# A nanobody against a helical face of phosphoglycolate phosphatase

The nanobody covered a mostly helical surface of a gammaproteobacterial phosphoglycolate phosphatase, where two stretches of the chain formed a hydrophobic patch interspersed with polar and charged residues.

Target: MQSSFSTPIASMLFDLDGTLVDTADDFAKVLDLMTSIAGLPAVPREAIHQTVSSGARALVELAFGIDSNAHDFKALHSTMLSLYGQQVAQTSARLYPAMDRLLSLLEERGIKWGIVTNKPEQYSIPLLRNLGLLERCQTLICPEHVTYTKPHPEPLLLACTQLGCAPEQSVYVGDHPRDITAGRDAGMHTIAAAYGYLPPSPPIAAWEADTIVADVEEIIQWLNSDSPRRHHN

Starting nanobody: QVQLQESGGGLVQAGGSLRLSCAASGITISSAALAWYRQTPGKQRERIAIIYSGGSIEYVDSVKGRFTISRDDAKNTMYLQMNSLIPEDTAVYYCNLMLLRSGLIIEFWGRGTQVTVSS

Co-folded model of the target and the binder:
């Protein structure tokens, strides 16, 4: 018998953007509006996908060809966030394929699940409400709830406390190196979501996640395996 | 002071044509997105056409093929050519200007011009 955990898995926590929910289309719509009004070229979808996990500041830099020290940066960033808040109220975002089935499987098995995100609460709550996930979600940790965001382990440790679960019996799923760092430093099993919004570097093999999955089906397969493996260094 | 002044509205029989104009003063339209909205009593204002500073154009389905938005940046004026008018086109038509200035969206509205299409 191969051992991955000394006891059964107690919880699974997810990053939001690019892991639980495919949110890129909402960002693309906001950026398309801003660039169209400005008379600039539309941002390629692929570039948006590679940038989403770096946040709204990076998306502004990408769309306008500027850095955060540019004269107009603060105003552009604030404008993007305001338009994003309006867009999220009528979100085009969806759960990734098979994600609803995974969440149902967790609920059936009594495995608690929740969300730990660097996405501000003001955007996370309306998004989750519109997707019907707010009532199902057993914990939601946003930047406002902690002193330090990912890659610091604090938000994951807080989530585990709210669920009443030990980090050592818990899994964190994310699509960015900072997610894997946060999960490892929290003492959790880490799953890297290769299907998400991966940064161009470092390559996902270099993140040192315990498990890499190409889609949500592989998370389901991992949970249904004879003995899910826990890998250490 | 920025002002947008619509003109060219009025009464027209179904099947007829009208050309609306929107003259801007106090602001140059060349870097702006320009739009026409219309409003019927008791309904929300609806954007029916937009022309961006880069020249791309969008229409709602109900006016596509019948209405043509255009801009003349040298005259600081936007137009709406309305052909094959139907009674459902009866509304107050508003000129709208949007630009991204110093990172902010700045928006201006005209006071509107009435278009009435009789059957």
């Amino acid at each position: 018998m191969q051992s991955s955990f000394s006891t059964p898995i107690a919880s699974m926590l997810f990053d939001l953007d690019g892991t639980l929910v495919d949110t890129a289309d909402d960002f693309a719509k906001v950026l398309d509006l801003m660039t169209s009004i400005a008379g600039l070229p539309a941002v390629p979808r692929e570039a948006i996908h590679q940038t989403v996990s770096s946040g709204a500041r990076a998306l502004v830099e990408l769309a306008f060809g500027i850095d955060s020290n540019a004269h107009d940066f603060k105003a552009l960033h604030s404008t993007m966030l305001s338009l994003y808040g309006q867009q999220v109220a009528q979100t085009s975002a969806r759960l990734y394929p098979a994600m609803d089935r995974l969440l149902s499987l967790l609920e059936e098995r009594g495995i608690k699940w929740g969300i730990v995100t660097n996405k501000p609460e003001q955007y996370s709550i309306p998004l989750l409400r519109n997707l019907g996930l707010l009532e199902r979600c057993q914990t939601l940790i946003c930047p406002e709830h902690v002193t330090y965001t990912k890659p610091h382990p604090e938000p994951l440790l807080l989530a585990c406390t709210q669920l009443g679960c030990a980090p050592e019996q818990s899994v964190y799923v994310g699509d960015h190196p900072r997610d894997i760092t946060a999960g490892r430093d929290a003492g959790m099993h880490t799953i890297a979501a290769a299907y998400g919004y991966l940064p161009p570097s470092p390559p996902i093999a270099a993140w040192e996640a315990d498990t890499i999955v190409a889609d949500v089906e592989e998370i389901i397969q991992w949970l249904n395996s004879d003995s899910p493996r826990r890998h250490h260094n | 002071q920025v002002q947008l002044q619509e003109s060219g509205g009025g009464l027209v029989q179904a099947g007829g044509s009208l050309r609306l104009s929107c003259a801007a003063s106090g602001i140059t339209i060349s870097s702006a997105a320009l739009a026409w909205y219309r409003q019927t009593p008791g309904k929300q204002r609806e954007r029916i056409a937009i022309i961006y500073s880069g020249g791309s154009i969008e229409y709602v389905d109900s006016v596509k093929g019948r209405f043509t938005i255009s801009r003349d940046d040298a005259k600081n004026t936007m137009y709406l050519q309305m052909n094959s008018l139907i009674p459902e086109d009866t509304a107050v038509y508003y000129c709208n200007l949007m630009l991204l200035r110093s990172g902010l969206i700045i928006e201006f509205w005209g006071r509107g011009t009435q278009v009435t299409v009789s059957s």

Numbering is sequential along each chain, not by an antibody scheme. At the outset, the binder's CDR2 rested Tyr52 on target Ser36. In CDR3, Leu100 lay against target Ile37, Ala38 and Phe64, Leu104 against target Ala75, and Ile105 against target Thr79, to which binder Gly103 made a backbone hydrogen bond. All structures and outcomes here were computed by a predictive model, with no assay behind them.

## 1. Gly103→Lys

Gly103→Lys brought a large predicted loss against the starting design. The glycine had hydrogen-bonded to target Thr79, and with lysine the binder could not be placed reliably. The loop probably needed glycine's small size or backbone freedom.

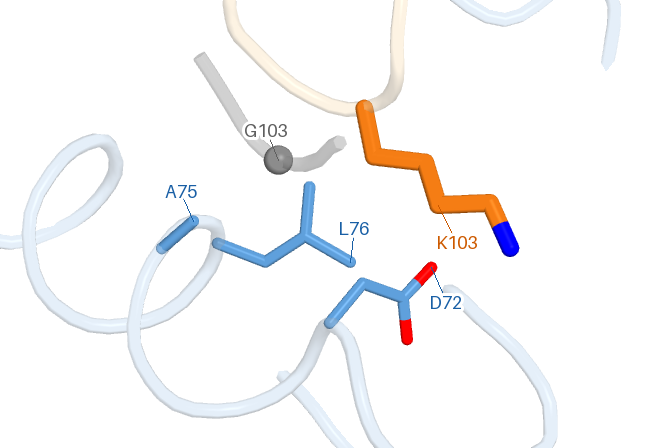
Gly103→Lys, with the old residue in gray, the new in orange, and target Asp72, Ala75 and Leu76 in blue. Each close-up shows one of several predicted models, with close polar atoms joined by dashes; the description keeps to bonds found in a majority of the models.

## 2. Tyr52→Thr + Ser102→Val + Leu104→Trp

Tyr52→Thr + Ser102→Val + Leu104→Trp came out behind in the prediction. It shortened the side chain on target Ser36 and enlarged the one on target Ala75. Either could have spoiled the fit, but the modelled complex was too uncertain to tell.

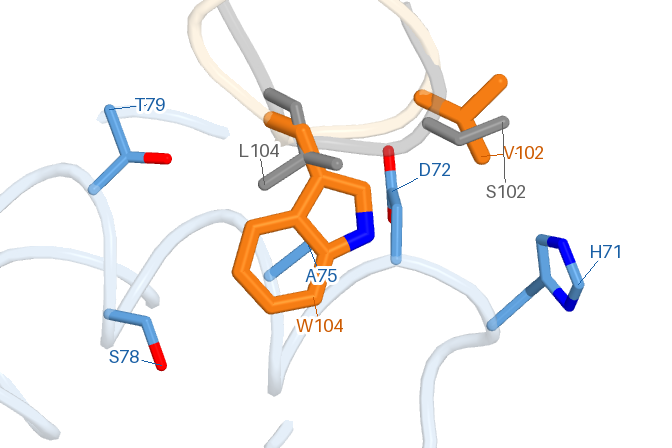
Leu104→Trp and Ser102→Val with target Asp72, Ala75 and Thr79.

## 3. Ser102→Val + Gly103→Gln

A large predicted loss followed Ser102→Val + Gly103→Gln, and no dependable binding mode emerged. Ser102 had only grazed target Asp72 and Ala75, so replacing the hydrogen-bonded glycine was the likelier cause.

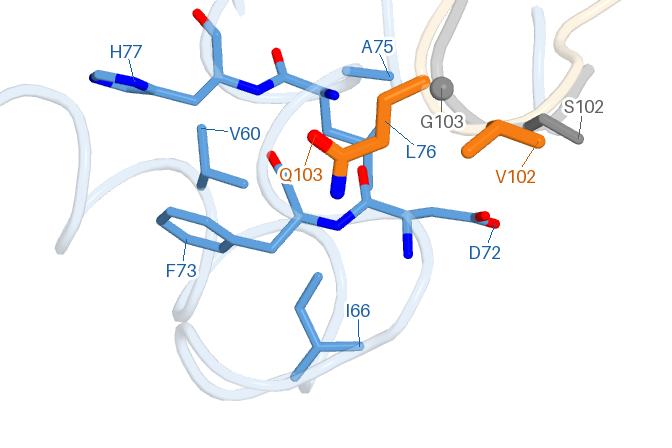
Gly103→Gln and Ser102→Val, superposed on the earlier pose, with target Asp72, Ala75 and Leu76.

## 4. Ser53→Asp

Ser53→Asp, in CDR2, gave a predicted loss. The serine had lightly touched target Ser36 and Gly39, and aspartate left the binder's position in doubt. A carboxylate may have been poorly accommodated beside these uncharged residues.

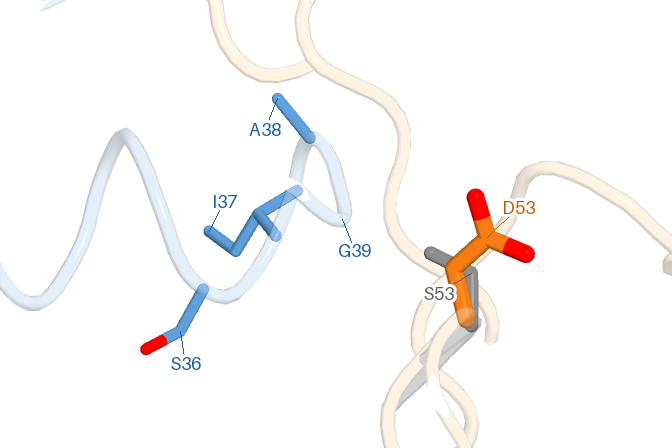
Ser53→Asp, overlaid on the earlier pose, with target Ser36 through Gly39.

## 5. Ile105→Leu

Ile105→Leu came out ahead in the prediction and became the working design. Where isoleucine had leaned on target Thr79, leucine made a backbone hydrogen bond to it and reached target Leu83. Moving the branch one carbon outward plausibly let the backbone settle while extending the hydrophobic contact.

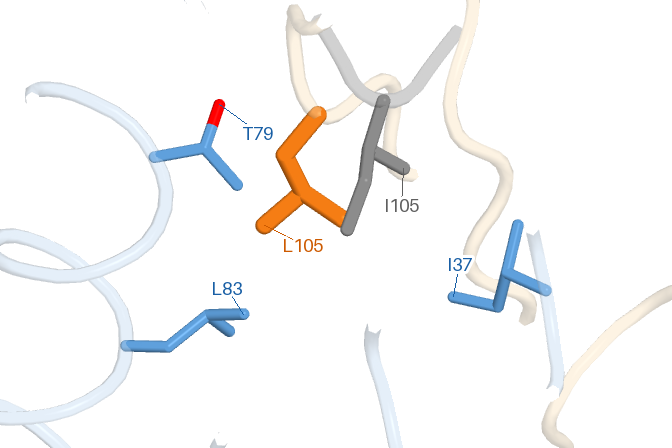
Ile105→Leu with target Ile37, Thr79 and Leu83.

## 6. Ser31→Ala + Ser102→Thr + Gly103→Asp

Ser31→Ala + Ser102→Thr + Gly103→Asp fell far behind the new working design in the prediction. Both serines had been marginal contacts, so the unreliable docking again suggested a need for the glycine bonded to target Thr79.

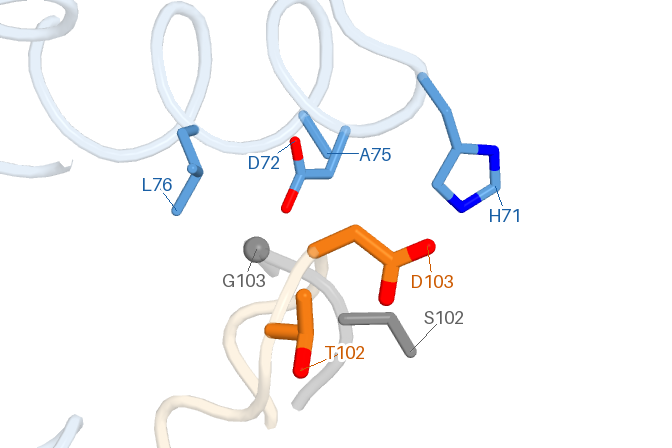
Gly103→Asp and Ser102→Thr with target His71, Asp72, Ala75 and Leu76.

## 7. Tyr52→Ile + Leu100→Thr + Gly103→Gln

For Tyr52→Ile + Leu100→Thr + Gly103→Gln, the predicted loss was large. In the working design, Tyr52 covered target Leu33, and Leu100 met target Ile37 and Phe64. Smaller residues may have weakened that packing, though the glycine mutation alone could explain why no clear pose remained.

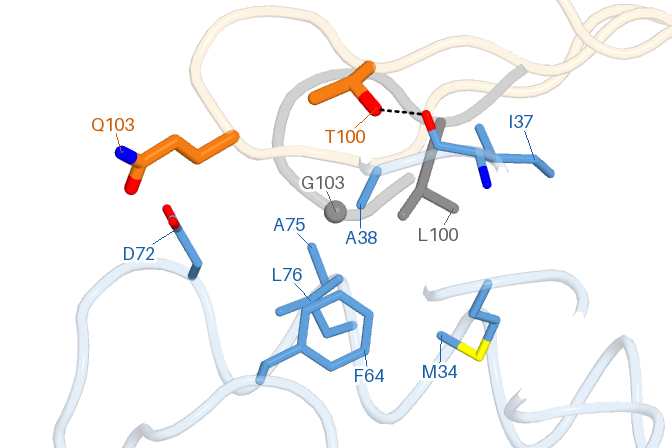
Leu100→Thr and Gly103→Gln with target Ile37, Phe64 and Ala75.

## 8. Ser53→Phe

Ser53→Phe came out behind in the prediction. Serine had skimmed target Ser36, and the ring added only glancing contacts with target Ile37 and Gly39, apparently finding no pocket to bury it.

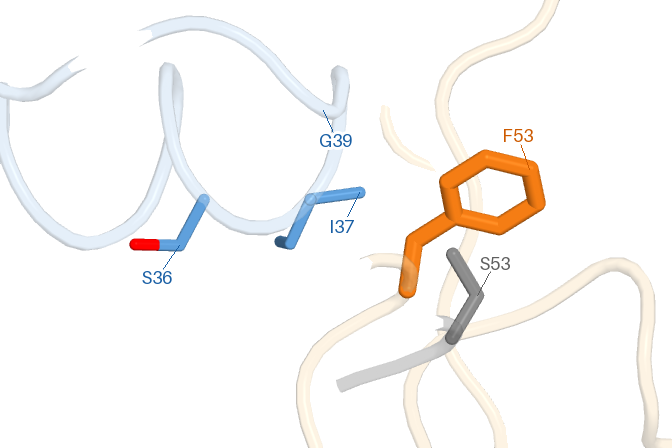
Ser53→Phe, with the old binder superposed on the new pose, beside target Ser36, Ile37 and Gly39.

## 9. Ser31→Lys + Leu100→Phe + Leu104→Arg

Ser31→Lys + Leu100→Phe + Leu104→Arg produced a large predicted loss. A rigid ring replaced the leucine on target Ile37 and Phe64, and a charged side chain replaced the one on target Ala75. Both were plausible mismatches, but the new contacts could not be trusted.

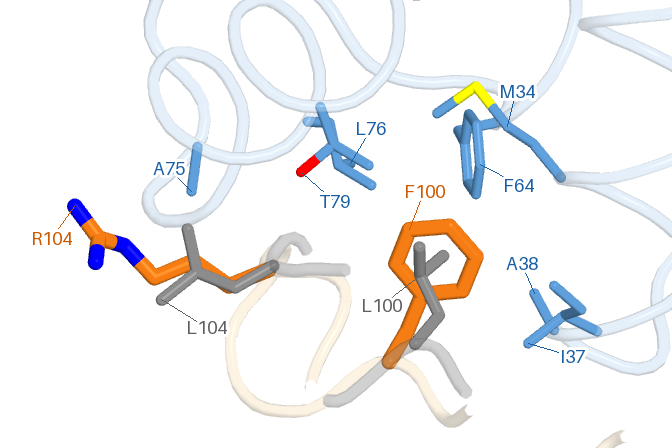
Leu100→Phe and Leu104→Arg with target Ile37, Phe64 and Ala75.

## 10. Ser31→Arg + Glu58→Asp

Ser31→Arg + Glu58→Asp yielded a predicted gain, and both mutations were kept. Glu58 had held no consistent target contact, whereas the shorter Asp58 formed a salt bridge with target Lys29. In CDR1, Arg31 brushed target Ile37 as serine had, and now Ala38 too. The salt bridge seemed the better explanation, although neither mutation was tested alone.

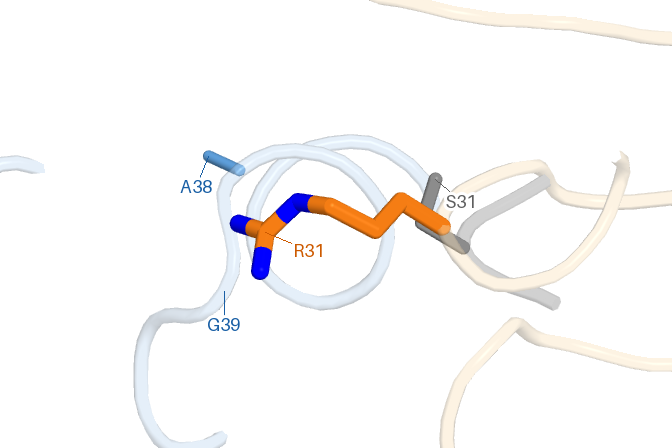
Ser31→Arg with target Ala38 and Gly39.

## 11. Leu99→Gly + Leu104→Pro

The prediction put Leu99→Gly + Leu104→Pro far behind. Leu99 had been at the fringe of target Ile37, and Leu104 had rested on target Ala75. Loosening the backbone at one point and constraining it at another may have reshaped CDR3, consistent with the binder's uncertain placement.

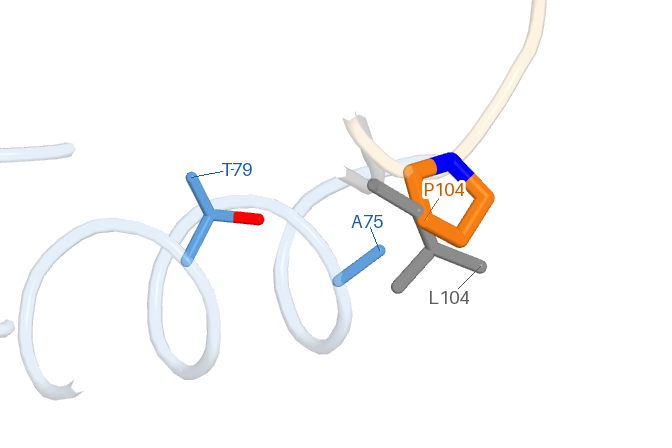
Leu104→Pro, laid over the earlier pose, with target Ala75 and Thr79.

## 12. Ala32→Leu + Leu100→Tyr + Leu104→Phe

With Ala32→Leu + Leu100→Tyr + Leu104→Phe came a large predicted loss and no convincing complex. All three added bulk, the first two near target Ile37 and the third at target Ala75, so crowding was a reasonable suspicion.

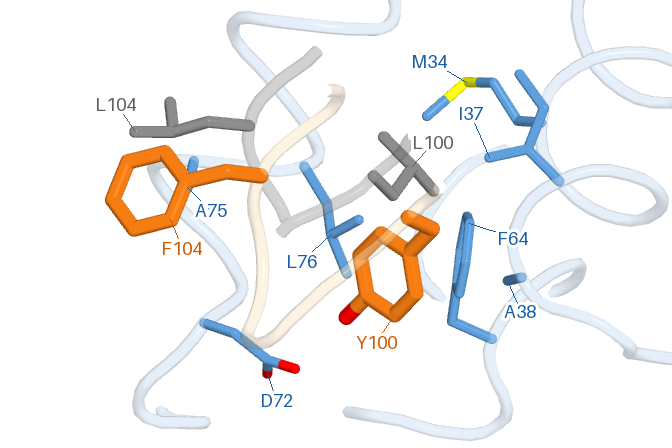
Leu100→Tyr and Leu104→Phe with target Ile37, Ala38 and Ala75.

## 13. Ala33→Thr

Ala33→Thr, in CDR1, came out far behind in the prediction. Alanine had made only faint contact with target Leu33 and Ile37, yet threonine left the docking unresolved. The contacts did not explain so large an effect; perhaps a branched side chain lacked room.

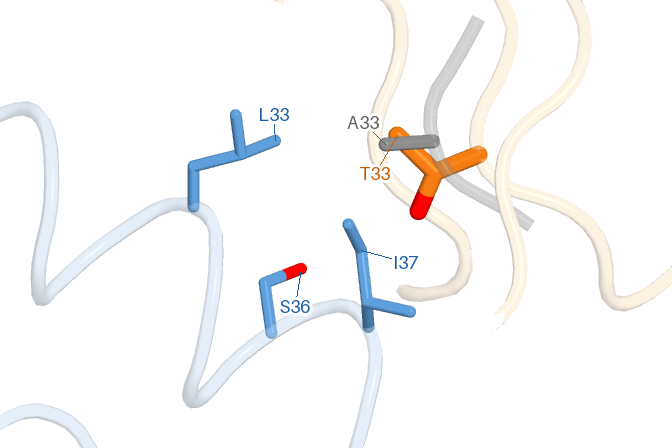
Binder Ala33→Thr with target Leu33, Ser36 and Ile37.

## 14. Tyr52→Leu + Leu99→Arg + Ser102→Gly

A predicted gain made Tyr52→Leu + Leu99→Arg + Ser102→Gly the working design. Leu52 kept tyrosine's contacts with target Leu33 and Ser36 and added Asp32, while binder Ile50 newly met target Leu33. Arg99 and Gly102 stayed peripheral, like their predecessors. The smaller leucine may have let CDR2 sit closer, but the three contributions could not be separated.

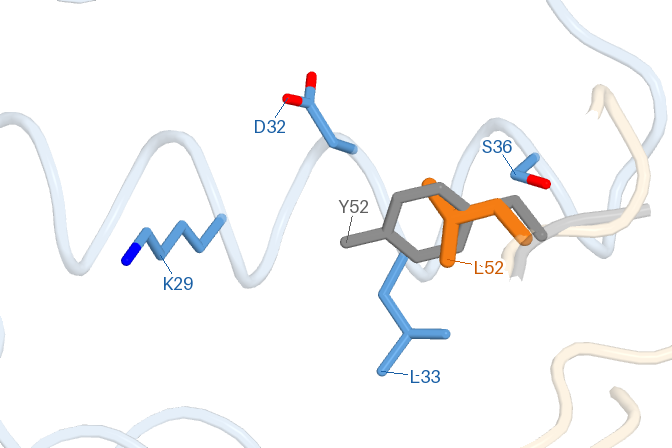
Tyr52→Leu with target Lys29, Asp32, Leu33 and Ser36.

## 15. Met98→Trp + Gly102→Lys + Gly103→Glu

Met98→Trp + Gly102→Lys + Gly103→Glu led to a large predicted loss. Met98 had lain on target Leu33, but tryptophan lay on target Ile37, Thr79 and Leu83. Binder Leu105 shifted from target Leu83 to Met34 and Ile37, binder Leu104 left target Ala75, and both backbone hydrogen bonds to target Thr79 disappeared. The new contacts, including a hydrogen bond from binder Tyr37 to target Gln86, apparently could not compensate for displacing CDR3.

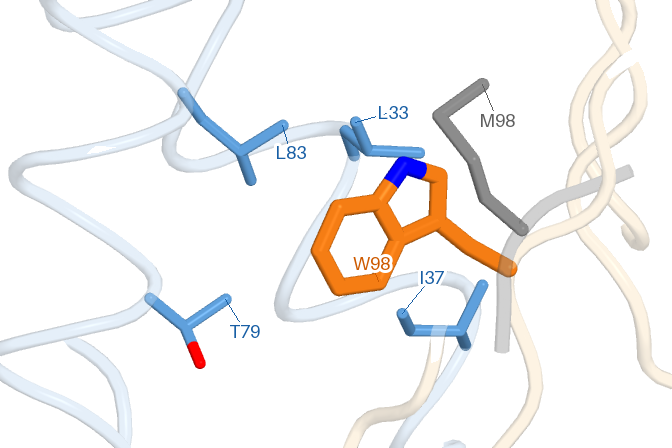
Met98→Trp with target Leu33, Ile37, Thr79 and Leu83.

## 16. Ala33→Asn + Leu52→Ile + Leu100→Lys

Ala33→Asn + Leu52→Ile + Leu100→Lys came out far behind in the prediction, without a well-defined pose. It enlarged a sensitive alanine, altered the branching against target Asp32, Leu33 and Ser36, and put a charge where leucine had covered target Ile37 and Ala38. Any of these could have contributed.

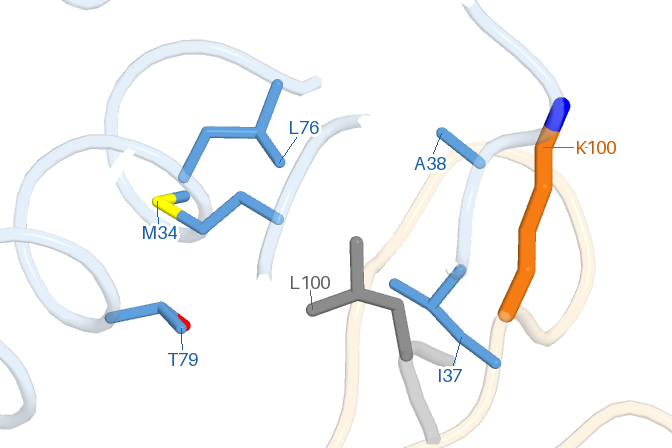
Leu100→Lys with target Met34, Ile37 and Ala38.

## The resulting design

Variant 14 was the best overall, far ahead of the start in the prediction and with a confidently modelled interface. It carried Ser31→Arg + Tyr52→Leu + Glu58→Asp + Leu99→Arg + Ser102→Gly + Ile105→Leu.

Final nanobody: QVQLQESGGGLVQAGGSLRLSCAASGITISRAALAWYRQTPGKQRERIAIILSGGSIDYVDSVKGRFTISRDDAKNTMYLQMNSLIPEDTAVYYCNLMRLRGGLLIEFWGRGTQVTVSS

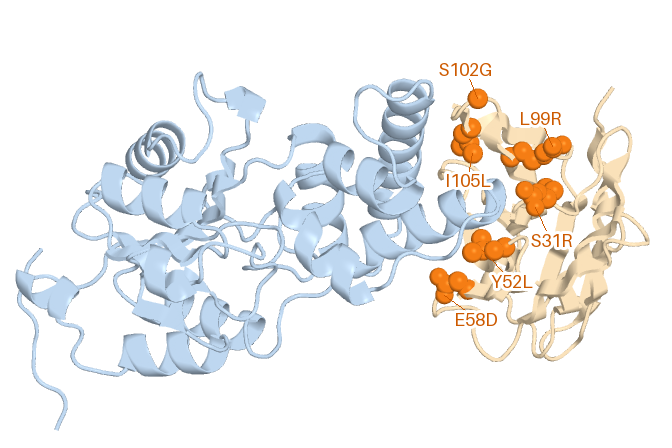
The final complex, with the target pale blue, the binder pale orange and the changed side chains as orange spheres.

## What the predictions favored

The predictions favored aliphatic packing across both helical stretches: binder Ile50, Leu52 and Met98 around target Leu33, Leu100 on target Ile37 and Ala38, Leu104 on target Ala75, and Leu105 on target Thr79 and Leu83.

Polar contacts completed the fit. Binder Gly103 and Leu105 made backbone hydrogen bonds to target Thr79, and the short, acidic Asp58 paired with target Lys29. In the final model, binder Ser53 also hydrogen-bonded to target Ser36, and framework Arg47 to target Gln87 and Gln90.

Single mutations argued for keeping binder Gly103, Ala33 and Ser53 small, and every variant lacking Gly103 suffered a large predicted loss. Aromatic, polar or charged replacements for binder Leu100, and aromatics, arginine or proline at Leu104, also looked best avoided, though these were only tried alongside other mutations.